The target was the (S)-ureidoglycine aminohydrolase cupin domain-containing protein.

Target sequence: MKNDQSRLVRIDAGPMKNPVPGKPRRPLSGDAAFRTVTAFEGNGGKAEAGVWESTAGVFQSNTTGYIEFGYIVEGSARLVDPDGTVHELTVGEAFVMPEGYTGRWEVDQFVKKIYFITRM

Starting nanobody, numbered sequentially along the chain: QVQLQESGGGLVQPGGSLRLSCAASGFTSNDYWMYWVRQAPGEGREWVSVIYVPDGSTYYADSVKGRFTIARDNVKNTLYLLMDSLKSDDTAVYYCAAGEGDDSGYLLIDHWGQGTQVTVSS

Modelled complex:
């Protein structure tokens, strides 16, 4: 195993460089388009950090097998729990999706976040 | 069941060229993304190129733009990566991968090949 303790990884939440395009696995309405930059992958592939953004749309999360921390850096969205509780997220707000979270994102225009995930 | 099998890796001189192939089978629709992802020793996985199968749109990481070309043969259901002007820092295991969409928060790859080694050495 390589010792890689020597380097801090910075996450640049500015304009994305070479984002990977994507789309929701579980779309509910609209045509949300995702763009992602993976800035860090470690712990044997169990840890990942990066930047993600979405255009308008509604789609369901499913965090089976991982936990996510997220921090909104641009735009806004709602996260709606399975019981209907609405969490409005705007710039500067953080959240944790525990393992197995199945709420939905509602994006009216645009949202961008920094994220960290750890896989179980 | 989806299966992905890479081939075409090897040892090549700087400035040289290689073509990687990925034979794909077992998909039940064509609504998916195919990727080339590489991993150098001691590094994380780095996406290299991606194609959206239904419309053939292609995308490249900055580190390979202008040097690498992704292509797909619809008849053979084979993905290619044409690599030109190879440099020593292109040395890595190259994986073929496929995904049908992402959860919010990160790139979700549903299927991985076993990888093929590319070594660029003078």
């Amino acid at each position: 195993m390589k010792n890689d303790q020597s380097r801090l990884v910075r996450i640049d939440a500015g304009p994305m460089k070479n984002p990977v395009p994507g789309k929701p696995r579980r779309p509910l309405s609209g045509d949300a388009a995702f763009r992602t930059v993976t800035a860090f992958e470690g712990n044997g592939g169990k840890a990942e950090a990066g930047v993600w953004e979405s255009t308008a749309g509604v789609f369901q999360s499913n965090t089976t097998g991982y936990i996510e921390f997220g921090y909104i850096v641009e735009g806004s969205a709602r996260l709606v729990d399975p019981d209907g509780t609405v969490h409005e997220l705007t710039v500067g707000e953080a959240f944790v999706m525990p393992e197995g979270y199945t709420g939905r994102w509602e994006v009216d225009q645009f949202v961008k976040k920094i994220y960290f995930i750890t896989r179980m | 069941q989806v299966q992905l099998q890479e081939s075409g890796g090897g040892l090549v001189q700087p400035g040289g060229s290689l073509r990687l192939s990925c034979a794909a089978s077992g998909f039940t629709s064509n609504d998916y993304w195919m990727y080339w992802v590489r991993q150098a020793p001691g590094e994380g996985r780095e996406w290299v190129s991606v194609i959206y199968v239904p419309d053939g749109s292609t995308y490249y990481a900055d580190s390979v733009k202008g040097r690498f070309t992704i292509a797909r043969d619809n008849v053979k259901n084979t993905l290619y990566l044409l690599m030109d002007s190879l440099k020593s820092d292109d040395t890595a295991v190259y994986y073929c991968a496929a995904g049908e969409g992402d959860d919010s928060g990160y790139l979700l790859i549903d299927h991985w090949g076993q990888g093929t080694q590319v070594t660029v050495s003078s």

All structures and binding changes described here were computed, not measured.

## Mutant 1: S104G

The binder's S104, in CDR3, hydrogen-bonded to target S61 and W105 and lay against the latter. S104G was a predicted gain for binding, and this mutant became the incumbent. The glycine only grazed target W52 and K113. These contacts did not explain the gain, though a more flexible backbone may have let the loop settle differently.

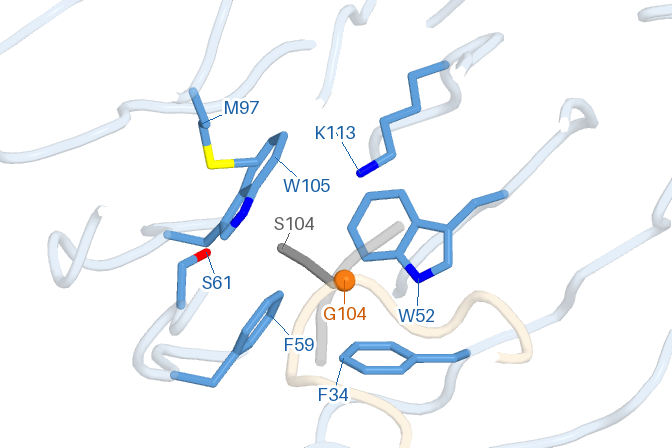
S104G near target W52, S61, W105 and K113, with the old side chain gray, the new residue orange and target residues blue. These views use one predicted model apiece and draw its polar contacts as dashes; the discussion ignores those that don't recur across predictions.

## Mutant 2: Y59V

In CDR2, Y59 rested against target P21. The predicted effect of Y59V was weaker binding, so the incumbent stayed. Valine still reached P21, but a small branched side chain probably covered the proline ring less well than an aromatic face did.

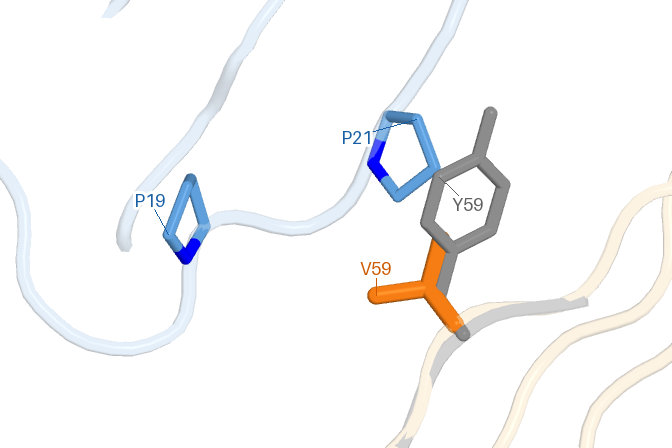
Y59V beside target P19 and P21, with the old binder laid onto the new pose.

## Mutant 3: G105N

G105 of CDR3 lightly touched target F34, T36 and W52. With G105N, the binder was expected to bind much as before, and the edit was not kept.

Asparagine hydrogen-bonded to target S61 and Y66, contacted Y66 and E68, and made a backbone hydrogen bond to K113. The pose shifted: among other changes, binder D31 moved its salt bridge from target R25 to K23, while binder D55 lost its own with K23. Gains and losses may have cancelled.

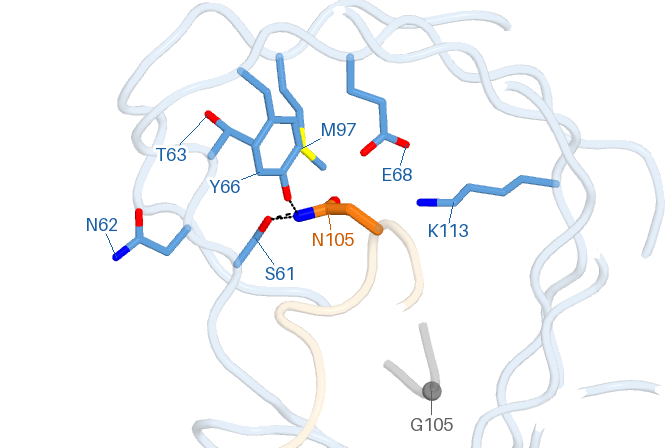
G105N among target S61, Y66, E68 and K113, with the old binder laid onto the new pose.

## Mutant 4: L108Y

L108 in CDR3 sat against target Y66 and I117. Introducing L108Y lowered predicted binding, and leucine was retained. Tyrosine lay against target R119 instead, suggesting that the larger, rigid ring fitted poorly where leucine had made its nonpolar contacts.

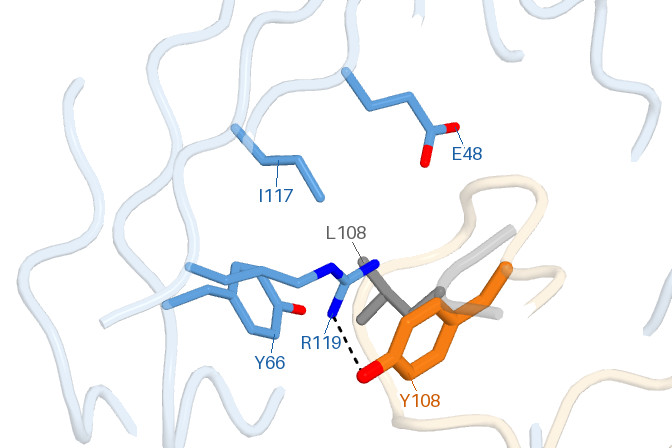
L108Y with target E48, Y66, I117 and R119.

## Mutant 5: G104W

The incumbent's G104 made only glancing contact with target W52 and K113. Once G104W was introduced, the modelled interaction weakened, and the edit was dropped. Tryptophan met target K23 and F34, and binder D102 gained contact with target N62. Accommodating the bulky indole may have pushed the loop into a less favorable arrangement.

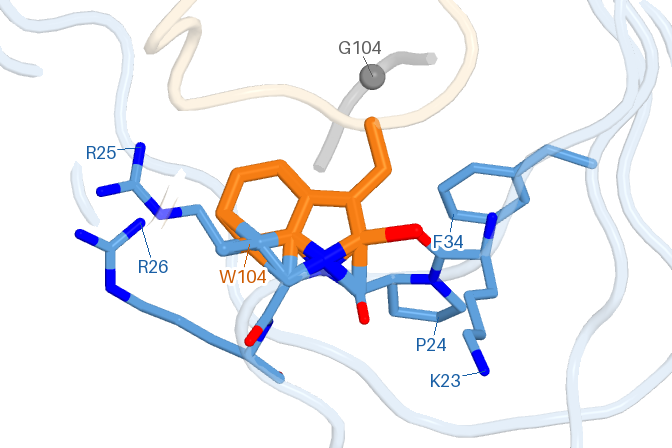
G104W near target K23, R25 and F34, with the old binder laid onto the new pose.

## Mutant 6: D102G/L107K/L108E

Within CDR3, D102 contacted and hydrogen-bonded to target Y66, L107 touched target V20 and made a backbone hydrogen bond to E48, and L108 met target Y66 and I117. The D102G/L107K/L108E mutant showed poorer computed binding and was set aside.

G102 formed backbone-to-backbone hydrogen bonds with target K23 and R25, but K107 and E108 scarcely reached the target. Target R25 exchanged its salt bridge with binder D31 for ones with D103 and D110. Binder R45 lost its bridge to target E41, and binder W47 its contact with target P21. Replacing both leucines with charges plausibly cost nonpolar packing, though no edit was isolated.

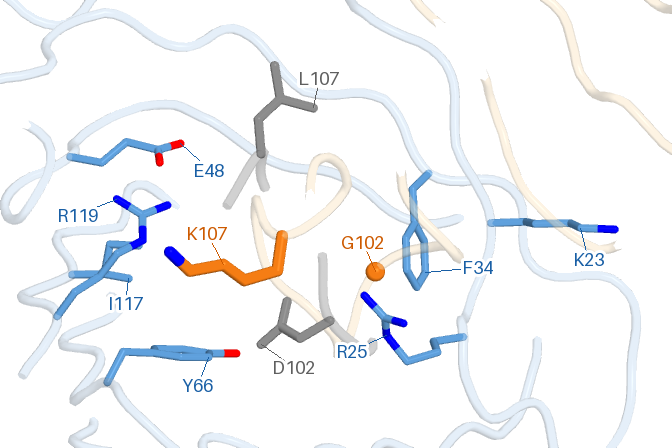
L107K and D102G with target K23, R25, E48, Y66 and R119.

## Mutant 7: G104F

Binder G104, which brushed target W52 and K113, was changed to phenylalanine. G104F was roughly binding-neutral in the prediction, so glycine stayed. The ring nestled among target W52, F59, M97 and W105, and the backbone hydrogen-bonded to W52. Phenylalanine thus reached a hydrophobic pocket that tryptophan had not, perhaps repaying the loss of glycine's flexibility.

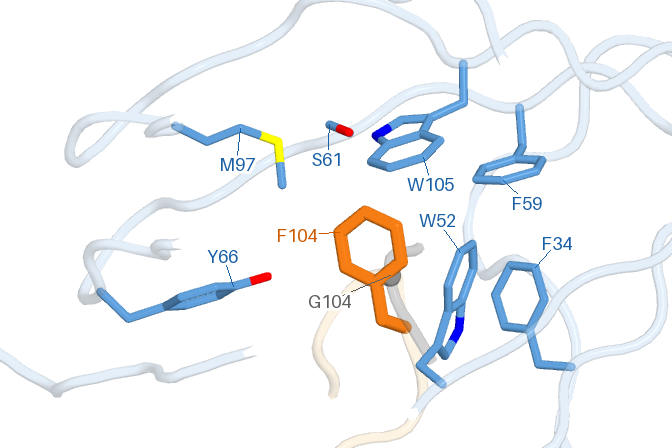
G104F among target W52, F59, M97 and W105.

## Mutant 8: G101L

The backbone of G101 in CDR3 hydrogen-bonded to target R25. The predicted effect of G101L was that binding got weaker, and the incumbent stood. Leucine lost that bond and only skimmed R25, possibly because the bond needed a backbone shape more accessible to glycine.

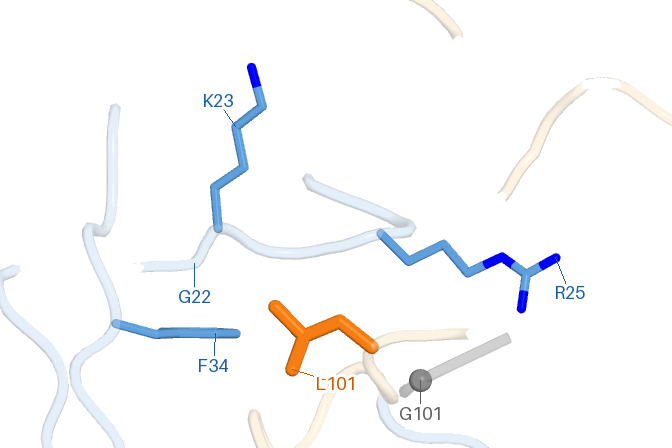
G101L with target G22, K23, R25 and F34.

## Mutant 9: D103H

D103 in CDR3 hydrogen-bonded to the backbone of target R26 and contacted R26 and Q60. With D103H, the binder was expected to bind more avidly, making S104G/D103H the incumbent. Histidine made only faint contact with target P21, G22, K23, F34 and T36, which did not explain the result. Removing aspartate may have mattered more than adding histidine.

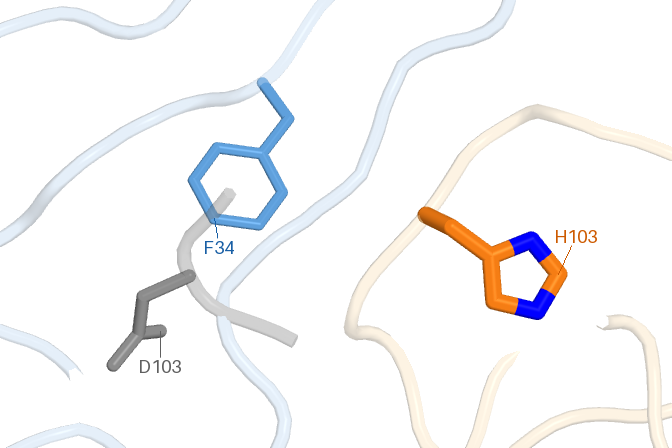
D103H near target F34, with the old binder laid onto the new pose.

## Mutant 10: D31Y/H103G/G105R

D31 in CDR1 had no stable partner in this incumbent. In CDR3, H103 skimmed target P21 to K23, F34 and T36, while G105 grazed target T36, T38, E48 and Y115. Introducing D31Y/H103G/G105R greatly raised predicted binding, and all three edits were carried forward.

Y31 likewise found no lasting contact, and G103 just brushed target P21. R105 formed a salt bridge with target E68 and lay against Y115, despite the nearby positive charge of K113. Binder E100 and D102 gained hydrogen bonds with target R25, and D102 shifted its packing from R25 to target F34. The arginine's contacts and a more pliable loop may both have helped, but their shares could not be separated.

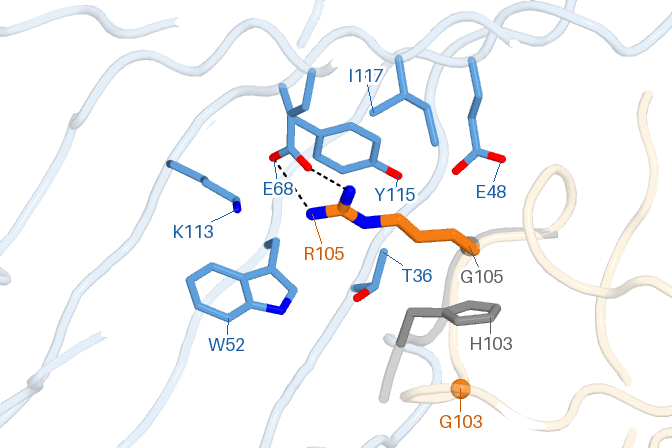
G105R and H103G with target E48, E68, K113 and Y115.

## Mutant 11: Y31D/Y59A/L107I

Binder Y31 lacked a steady partner, and Y59 rested on target P21. Binder L107 now lay against target K46, A47, E48, I117 and R119, with backbone hydrogen bonds to E48 and R119. Once Y31D/Y59A/L107I was introduced, the computed interaction weakened sharply, and the incumbent was kept.

D31 made no stable contact, and A59 and I107 kept their predecessors' partners. Although some contacts appeared elsewhere, binder D102 lost its hydrogen bond to target R25, and binder L108 lost target I117. Given the Y59V result, removing that ring probably contributed, but the other edits could also have mattered.

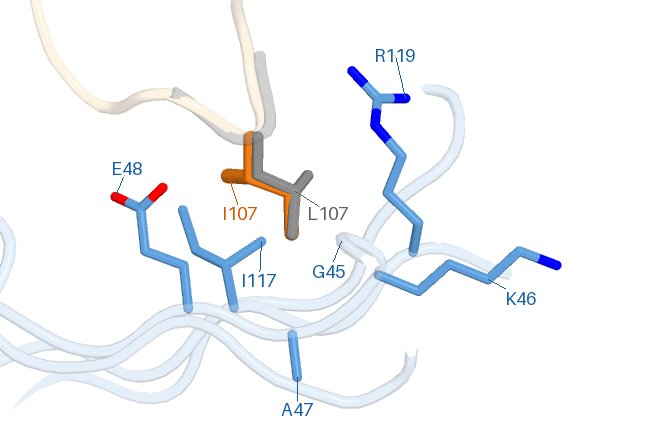
L107I against target K46, A47, E48, I117 and R119.

## Mutant 12: R105M

Binder R105 paired with target E68 and touched Y115, close to K113. The R105M mutant showed essentially unchanged predicted binding, and arginine stayed. Methionine packed against target W52, Y115 and I117, while binder L107 gained target T118. The salt bridge appeared replaceable, perhaps because nonpolar contact and relief from charge repulsion made up for it.

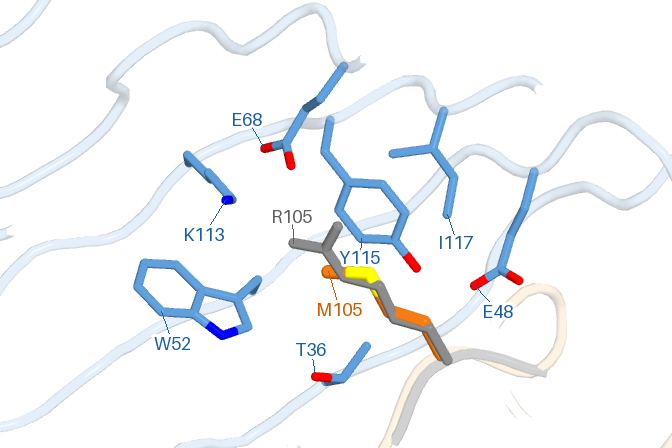
R105M among target W52, E68, K113, Y115 and I117.

## Mutant 13: G104Q/L107Y/L108V

In CDR3, G104 lightly touched target V20, P21, T36 and T38, L107 lay against target K46 to E48, I117 and R119, and L108 met target Y66 and I117. G104Q/L107Y/L108V was a large predicted loss for binding and was discarded. The mutant could not be placed reliably on the target, so no new contacts could be read. Reshaping three nearby residues may have spoiled the loop's fit.

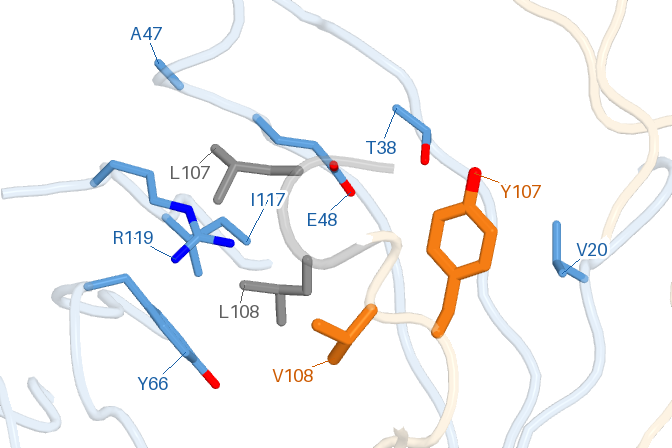
L107Y and L108V near target E48, Y66, I117 and R119, with the mutant laid onto the incumbent's pose.

## Mutant 14: E100Y

E100 in CDR3 hydrogen-bonded through its backbone to target R25. The expected effect of E100Y was that binding got neither appreciably stronger nor weaker, and glutamate was retained. Tyrosine preserved the bond, suggesting that the main chain mattered more here than the side chain.

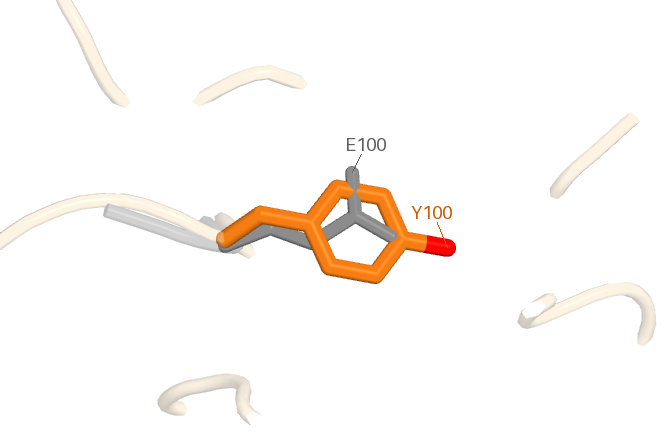
E100Y, with no target residue close enough to be drawn.

## Mutant 15: L108R

Binder L108 still rested against target Y66 and I117. With L108R, the binder was predicted to bind less avidly, leaving the incumbent in place. Arginine contacted and hydrogen-bonded to Y66 but lost I117. As with L108Y, giving up that nonpolar contact was a plausible cause.

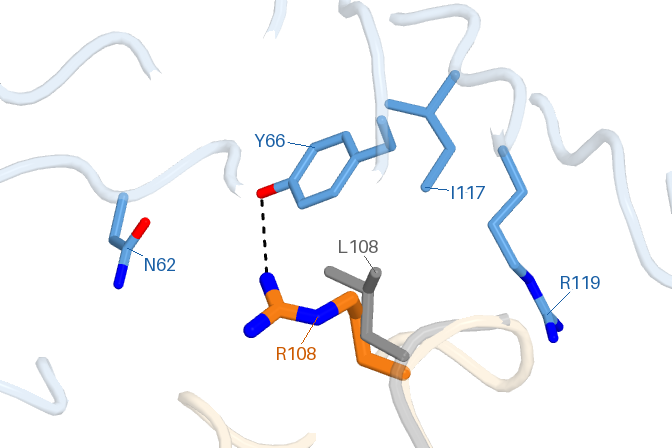
L108R with target N62, Y66, I117 and R119.

## The final design

Mutant 10 was the best overall, with far better predicted binding than the start, from which it differed by D31Y/D103G/S104G/G105R.

Final sequence: QVQLQESGGGLVQPGGSLRLSCAASGFTSNYYWMYWVRQAPGEGREWVSVIYVPDGSTYYADSVKGRFTIARDNVKNTLYLLMDSLKSDDTAVYYCAAGEGDGGRYLLIDHWGQGTQVTVSS

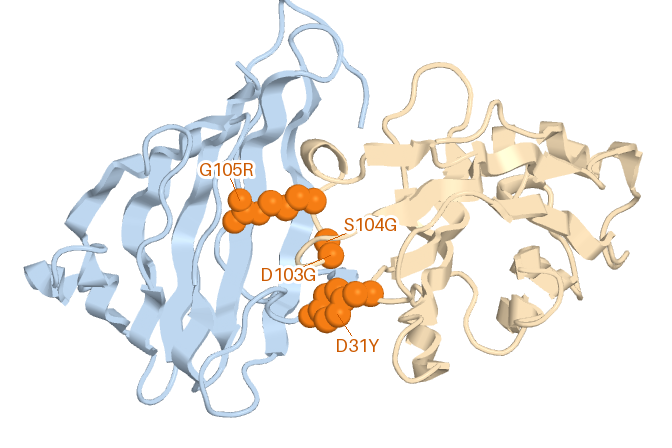
The final complex, with the target pale blue, the binder pale orange and side chains differing from the start as orange spheres.

## What the predictions favored

On one side of the modelled interface, binder W33, W47, V50, Y52 and Y59 covered target N18 to K23 with a largely aromatic surface. Only Y59 was varied, and its ring was favored over valine against target P21. Salt bridges from binder R45 to target E41 and binder D55 to target K23 were present but untested.

CDR3 carried most of the rest. Binder Y106 and L107 lay along the target's strands, both making backbone hydrogen bonds to target E48, and binder L108 spanned target Y66 and I117. The predictions favored leucine at 108 over tyrosine or arginine. Leucine also looked safest at 107, though it was only replaced alongside other edits. At binder 105, a long side chain reaching target Y115 suited the site, whether arginine or methionine.

Earlier in the loop, the predictions favored backbone hydrogen bonds to target K23 and R25, with glycine at binder 101 and 104 and, less certainly, 103. Position 100 tolerated tyrosine, and 104 tolerated phenylalanine in an earlier incumbent. The choices to avoid were leucine at 101, aspartate at 103, serine or tryptophan at 104, a small side chain at 59, and charges in place of the leucine pair.